Scientist: The target is a bacterial protein with a HicB-like antitoxin domain, from a toxin-antitoxin system, and the binder is an antibody Fv. Both are numbered sequentially along each chain.

Target: MKTINVEIWKSEKFYIAKCLEYSNCFTQGKTIEETIRNIKEVIYLILNIKKPKLNIILKDSLVEAL

Starting Fv: VH: QVQLVQSGAEVKKPGSSVKVSCEASGVTDNIPLDSWVRQAPGQGLEWMGGIIPELGLRNYAQKFQGRVTITADGLTSTVYMELSRLRSEDTAVYFCARIGFFGRDFEDNKAIWGQGTMVTVSA VL: DIQMTQSPSSLSASVGDRVTITCRASQSVGGALNWYQQKPGKAPSLLIFSGRFRDSGVPSRFSGSGSGTDFTLTISSLQPEDFATYYCQQDLHPEETFGQGTKVEIK

Computed backbone of the complex, before any changes:
Amino acid sequence: MKTINVEIWKSEKFYIAKCLEYSNCFTQGKTIEETIRNIKEVIYLILNIKKPKLNIILKDSLVEAL
Amino acid sequence: QVQLVQSGAEVKKPGSSVKVSCEASGVTDNIPLDSWVRQAPGQGLEWMGGIIPELGLRNYAQKFQGRVTITADGLTSTVYMELSRLRSEDTAVYFCARIGFFGRDFEDNKAIWGQGTMVTVSA
Amino acid sequence: DIQMTQSPSSLSASVGDRVTITCRASQSVGGALNWYQQKPGKAPSLLIFSGRFRDSGVPSRFSGSGSGTDFTLTISSLQPEDFATYYCQQDLHPEETFGQGTKVEIK
């Protein structure tokens, strides 16, 4: 089973998670724990994997170049 | 609730560039994937690319790689798509779309689309 | 990239008919298959996401099924407002791709 790379970072109100390998694989949560549960649910919907192996990458912020 | 309003129609000459804007109103706390799709007259939908500004992520369809640039201005809640080296086959309606997907409760997984911008490329 | 093939390309049907449209992917897209409705001169609107879930506000006569490579959109009892073009789209793999569309016309 391939490990799925998930980036998690904090916005103003929520933690956000994104699967790096897949389009439209992202979610939010109020805590890191909730956000991990939520992204596993998205992965199940998209990939039909109930117990995915995740590589969690925690980031504090992202800055987009203007 | 959220609305996407695109800039007006444009007529361009071959070899030039076009920059289409897509302004969001009715701000949400959701993380958007901003996507661009075009439709040539009488034809189907064609995905061009998308960005998630908060993650610094950009993906472009291979067909448009090197010609398309998608950027965001968080201060004005506006996303831009610029297509360079225009050809007559780039004549199409260009749509922006905002995609939200939240897995836990499935309460609101909406795709919201702009009204479209006609770009005509002719000599 | 992944080719999405819809069948049929067009069909004629009457109000009240059951309509079935299929979408085949050239390789597996898991469950990541969306269905859009588009009326002339309008932007597309989302009907079905992840193969089987209706978007908010979509009438229950619309249903989606399938996974992997073969997907189906069903309209159980066609209504006058359902005459439109329908597109499938995969969004598992970049580059995202659409089917060529299915035009549903009044008979």

What is the site like?

Colleague: It spans strands carrying W9, I16, K18 and F26 to Q28, loops carrying K13 and Y22 to N24, and a helix carrying E41, V42 and L45 to L47. VH mainly meets the strands, while VL meets the helix and the Y22 loop. All structures and affinity changes here are computed, with no measurement to confirm them.

Scientist: What do VH L33F, L57K and I99G do?

Colleague: Predicted affinity stays about the same. In CDR-H1, phenylalanine rests on target F26 as leucine does. Lysine in CDR-H2 gives up packing on target K18, and glycine in CDR-H3 drops faint contacts with target N24 and F26. The parent sequence stays.

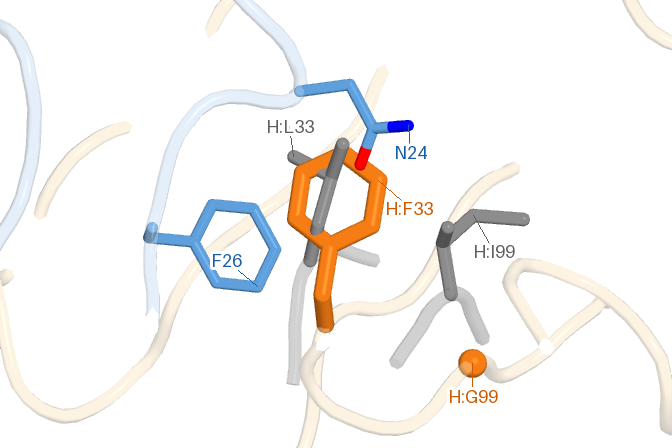
VH L33F and I99G near target N24 and F26, with old side chains gray, new ones orange and target residues blue. Throughout, dashed lines are the polar contacts of just the one model drawn; the description keeps to bonds found in a majority of the models.

Scientist: And VH P53A with F101I?

Colleague: There is little change in predicted affinity, so neither is kept. Position 53 in CDR-H2 makes no stable contact either way. In CDR-H3, isoleucine packs against target F26, T27 and Q28, where phenylalanine only grazes the strand. CDR-H1 gains hydrogen bonds to target Q28, but VL L92 loses its backbone bond to target S23, so the effects may cancel.

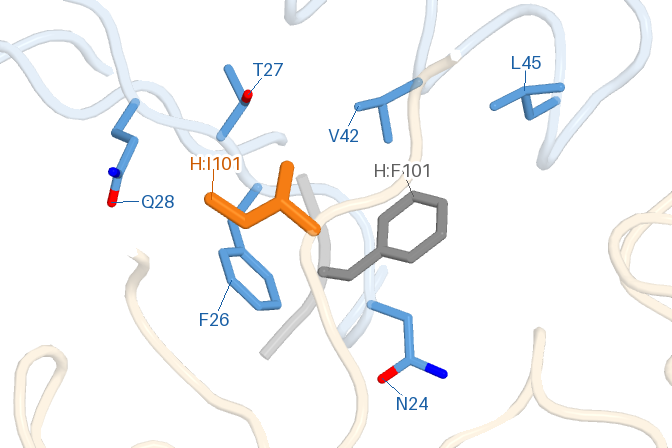
VH F101I beside target F26, T27 and Q28.

Scientist: What about VH D29Q, I31V and L55I?

Colleague: Predicted affinity holds level. In CDR-H1, position 29 leaves target K13, and the shorter valine leaves target W9 and I16. Isoleucine in CDR-H2 keeps target W9 but loses K18 and L62. The contacts don't explain why these losses cost so little. The parent sequence stands.

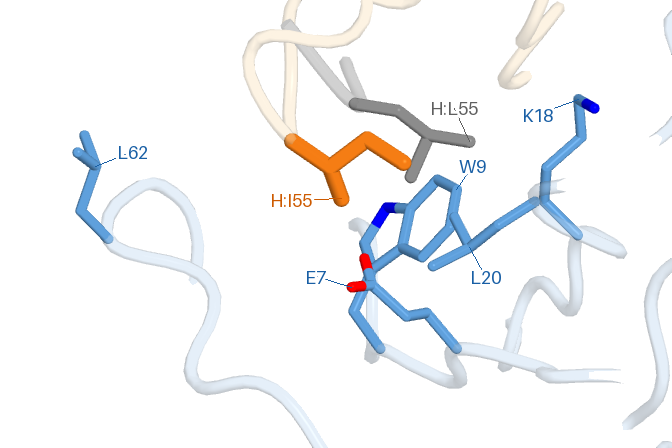
VH L55I near target W9, K18 and L62.

Scientist: Suppose we combine VH F106V and VL F53L.

Colleague: Predicted affinity barely moves, and neither carries forward. VH 106 in CDR-H3 has no lasting target contact before or after. Leucine in CDR-L2 loses the ring's packing on target L45, which suggests that contact is dispensable here.

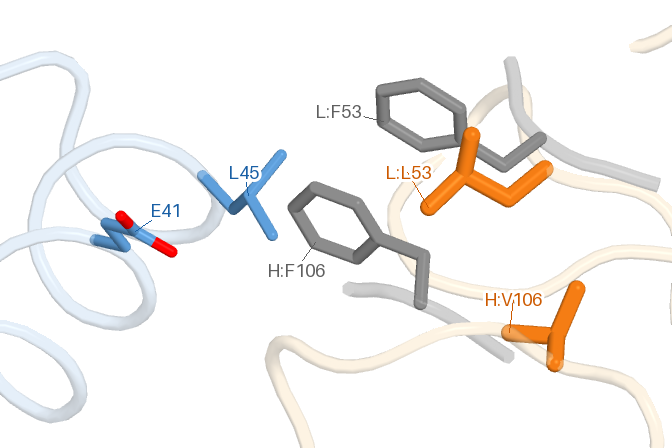
VL F53L and VH F106V with target E41 and L45.

Scientist: How do VH D29L and D105P fare?

Colleague: Much like the parent sequence in predicted affinity, so it remains. Leucine loses the aspartate's contact with target K13, and position 105 in CDR-H3 stays unengaged. Neither acid seems essential in this background.

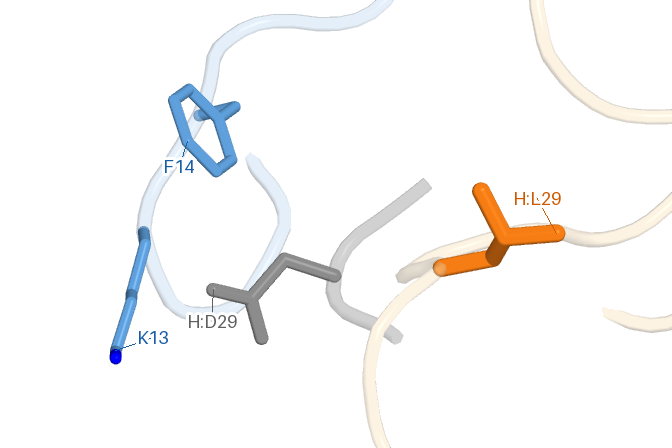
VH D29L near target K13 and F14.

Scientist: What follows from VH P53H and E54V with VL E96L?

Colleague: Predicted affinity decreases, and the variant is dropped. Its placement is uncertain, so its contacts are too. In the parent sequence, P53 has no steady contact, E54 brushes target W9, and E96 in CDR-L3 hydrogen-bonds to target S23. Leucine's side chain cannot make that bond, which may contribute.

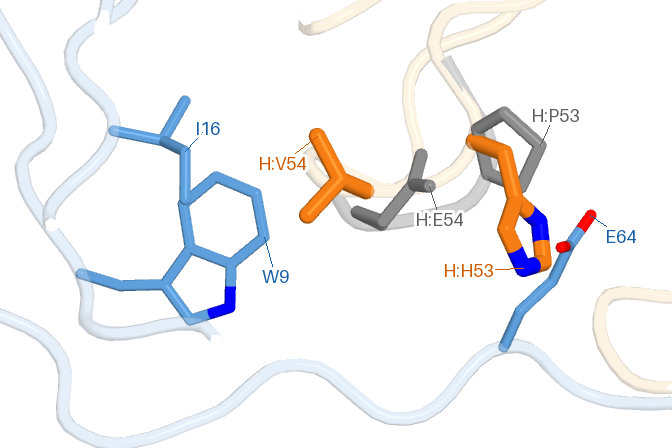
VH E54V and P53H, overlaid on the parent pose, near target W9 and I16.

Scientist: Take VH P32H and L33M with VL H93F.

Colleague: Predicted affinity increases greatly, and this becomes the parent sequence. Methionine keeps leucine's packing on target F26. VH H32 lightly touches target F26, and F93 in CDR-L3 skims target S23, where neither predecessor had steady contact. Nearby, VH I31 gains packing on target F26 and a backbone hydrogen bond to Q28, which VH N30 now also packs against. Removing proline may let CDR-H1 settle onto the strand, but no mutation can be credited alone.

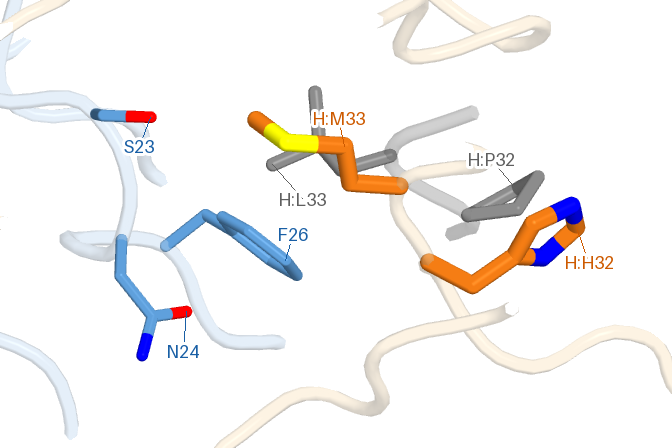
VH L33M and P32H near target S23, N24 and F26.

Scientist: What happens with VH I99T and F101V plus VL E96W?

Colleague: A large decrease in predicted affinity rules it out, and no reliable binding arrangement emerges. In this parent sequence, I99 grazes target N24 and F26, F101 lies across target F26 to Q28, and E96 bonds to target S23. Valine may cover too little strand, and tryptophan may crowd the serine.

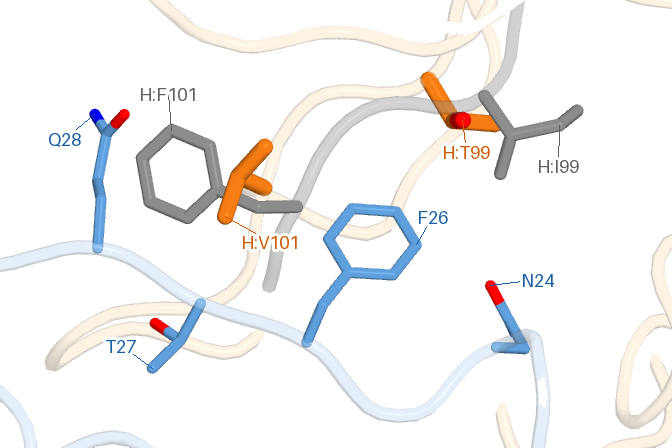
VH F101V and I99T by target N24, F26, T27 and Q28.

Scientist: And VL G31D with R52M?

Colleague: Predicted affinity decreases sharply, with no trustworthy pose, so both are discarded. G31 in CDR-L1 makes a backbone hydrogen bond with target I46, and R52 in CDR-L2 just reaches target L45. An aspartate may be costly to bury against this hydrophobic helix end, though losing arginine could also matter.

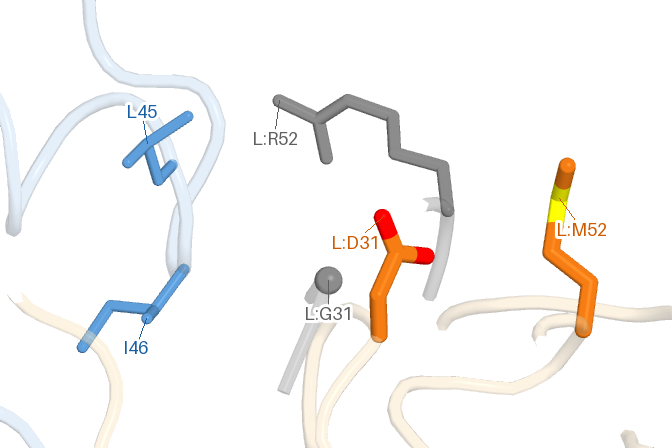
VL G31D and R52M beside target L45 and I46.

Scientist: What do VH N30Q and R104T bring?

Colleague: A decrease in predicted affinity, so the parent sequence stays. Threonine in CDR-H3 packs and hydrogen-bonds with target E41, which arginine only brushes. However, the longer glutamine in CDR-H1 loses asparagine's hydrogen bond and close fit to target Q28. That loss may outweigh the gain.

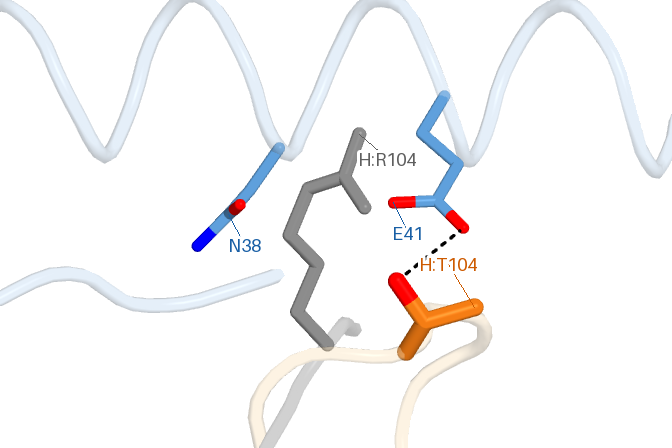
VH R104T near target N38 and E41.

Scientist: How about VL A32Y and L92Y?

Colleague: Predicted affinity decreases steeply, the pose becomes uncertain, and the variant is set aside. A32 in CDR-L1 sits just against target I46. L92 in CDR-L3 nestles among target Y22, I46 and L47, its backbone bonded to S23. Two tyrosines may be too bulky for that space.

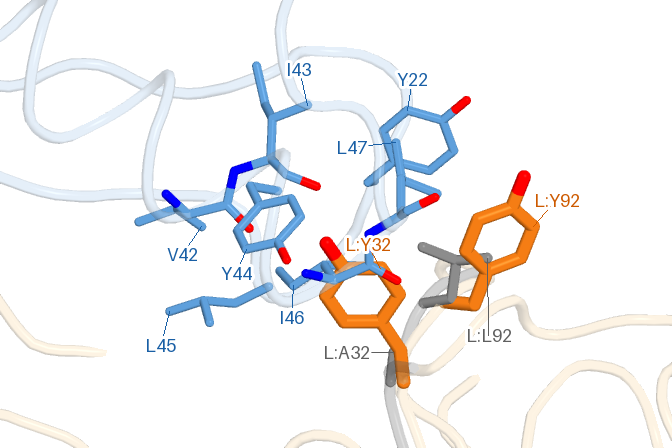
VL L92Y and A32Y, overlaid on the parent pose, near target Y22, I46 and L47.

Scientist: Consider VH G100K and F102L, both in CDR-H3.

Colleague: These are rejected, with a large decrease in predicted affinity. Lysine loses glycine's slight contact with target N24 and F26. Leucine keeps target V42 but loses phenylalanine's packing on L45 and backbone bond to T27. The VL E96 bond to target S23 also goes. The loop may need a small residue and a ring to bridge strand and helix.

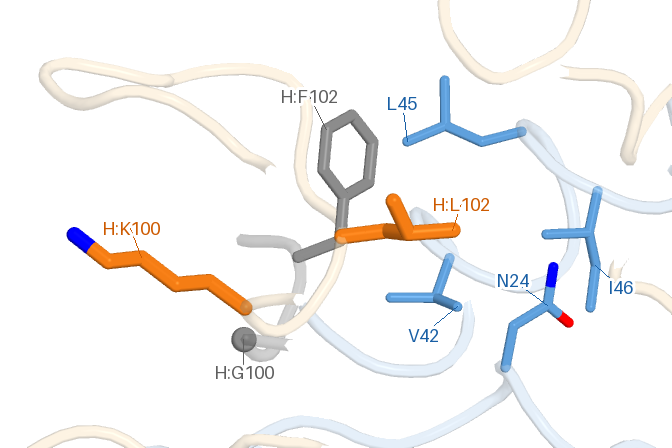
VH F102L and G100K near target N24, V42, L45 and I46.

Scientist: What of VH D29E with VL D91L and F93L?

Colleague: Again predicted affinity decreases greatly, leaving the parent sequence in place. Glutamate preserves the salt bridge D29 now makes with target K13, and L93 packs on target S23. In CDR-L3, L91 still touches target N24 but loses aspartate's hydrogen bonds to it, while VL L92 loses its bond to target S23. That broken polar network is the likeliest cause.

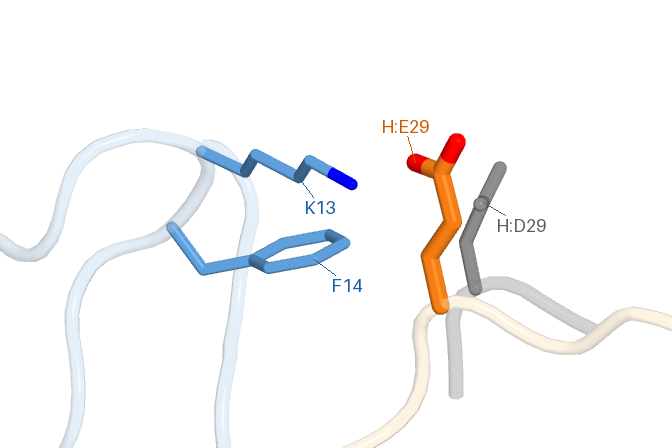
VH D29E near target K13 and F14, with the old binder overlaid on the new pose.

Scientist: And VH F101W with VL L92I?

Colleague: Predicted affinity decreases, so neither is adopted. Tryptophan keeps target F26 but trades T27 and Q28 for N24, V42 and I46. Isoleucine retains leucine's hydrophobic partners, yet the bonds from VL 92 and E96 to target S23 disappear. The larger ring or the branched side chain may shift CDR-L3, despite new VL contacts with the helix.

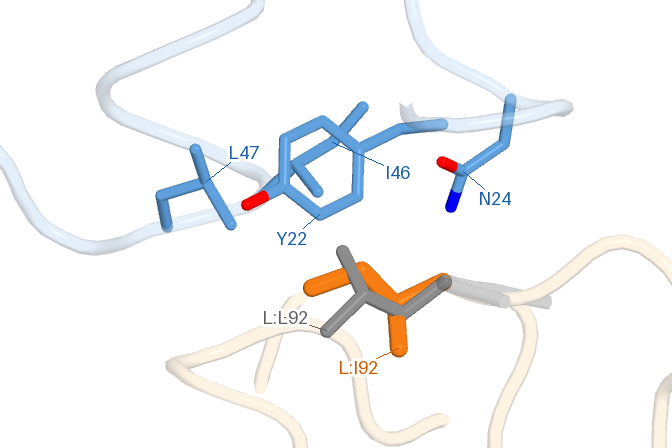
VL L92I among target Y22, N24, I46 and L47.

Scientist: What comes of VH I31V with VL L33V?

Colleague: Predicted affinity increases, making this the parent sequence. In this background, VH V31 keeps isoleucine's packing on target I16 and F26 to Q28, and its backbone bond to Q28. VL 33 in CDR-L1 has no stable contact either way. Elsewhere, VL R52 bonds to the target L45 backbone, and VL F93 and P94 pack on target Y22 and S23. The effect may be indirect, through loop positioning.

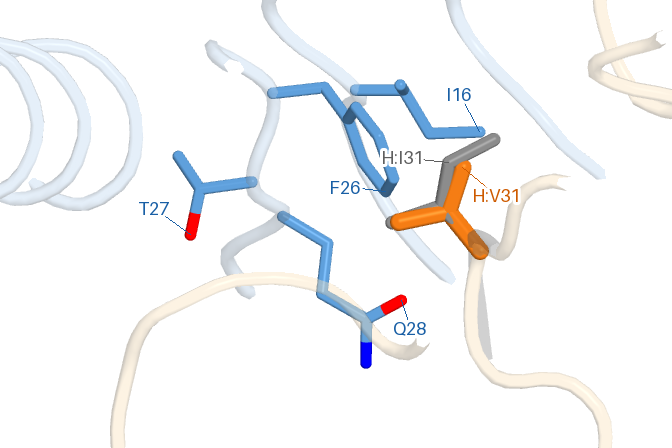
VH I31V against target I16, F26, T27 and Q28.

Scientist: How do VH L57E and VL F93L compare?

Colleague: Predicted affinity is essentially unchanged, and the parent sequence stays. Glutamate swaps packing on target K18 for a salt bridge, and leucine rests on target Y22 as phenylalanine does. This tolerance points further toward D91L in the earlier variant containing F93L.

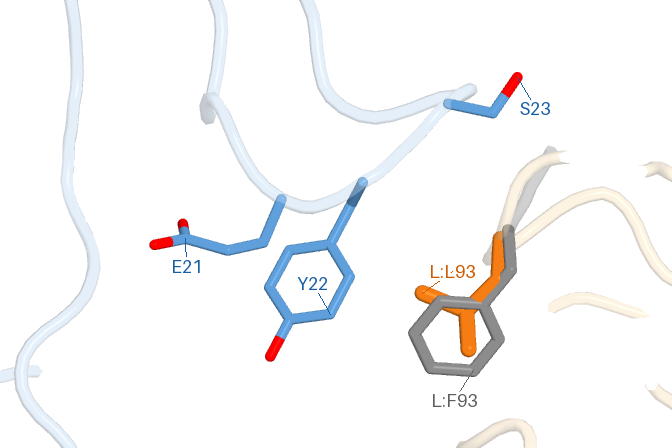
VL F93L near target E21, Y22 and S23.

Scientist: What about VH L57T with VL G31L?

Colleague: They give an increase in predicted affinity and are kept. Threonine loses contact with target K18. Leucine preserves glycine's backbone bond with target I46 and adds packing on I46 and N48. That nonpolar cover plausibly supplies the gain, and it suits the helix end in a way aspartate may not, though the two mutations aren't separated.

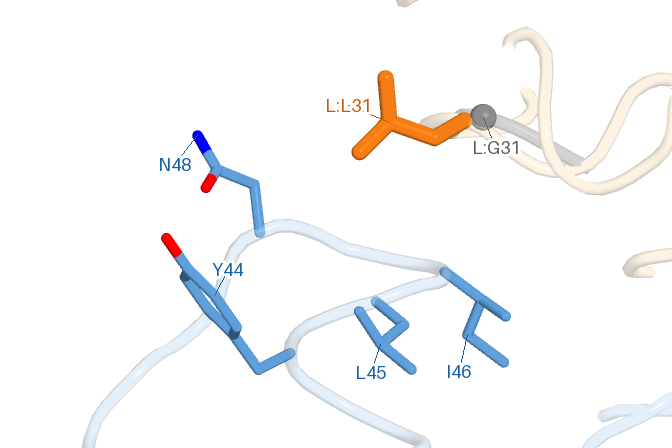
VL G31L beside target L45, I46 and N48.

Scientist: Which design comes out best overall?

Colleague: That one, with much higher predicted affinity than the start and a confidently modelled interface. It carries VH I31V, P32H, L33M and L57T, and VL G31L, L33V and H93F.

Final Fv: VH: QVQLVQSGAEVKKPGSSVKVSCEASGVTDNVHMDSWVRQAPGQGLEWMGGIIPELGTRNYAQKFQGRVTITADGLTSTVYMELSRLRSEDTAVYFCARIGFFGRDFEDNKAIWGQGTMVTVSA VL: DIQMTQSPSSLSASVGDRVTITCRASQSVGLAVNWYQQKPGKAPSLLIFSGRFRDSGVPSRFSGSGSGTDFTLTISSLQPEDFATYYCQQDLFPEETFGQGTKVEIK

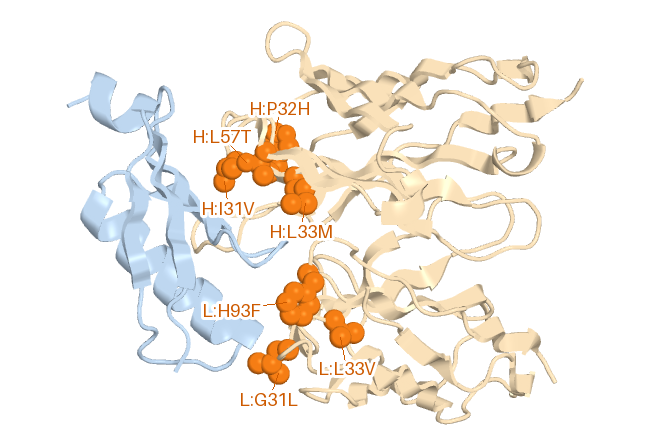
The final complex, with the target pale blue, the binder pale orange and side chains that differ from the start as orange spheres.

Scientist: So what does this target want from a binder?

Colleague: The predictions favor hydrophobic cover held in place by hydrogen bonds. On the target's strands, that means nonpolar VH residues at 31, 33 and 101 around F26, with VH N30 bonding to Q28 and VH F102 linking T27 to the helix. At the helix end, they favor leucines at VL 31 and 92 against target I46. Target N24 and S23 suit the polar side chains of VL D91 and E96. VH 57 tolerates varied chemistry, and VL 93 accepts phenylalanine or leucine.

Since the mutations come in groups, the cautions are inferences. The predictions disfavor aspartate at VL 31, tyrosines at VL 32 and 92, lysine at VH 100, valine or tryptophan at VH 101, and hydrophobic replacements for VL D91 and E96.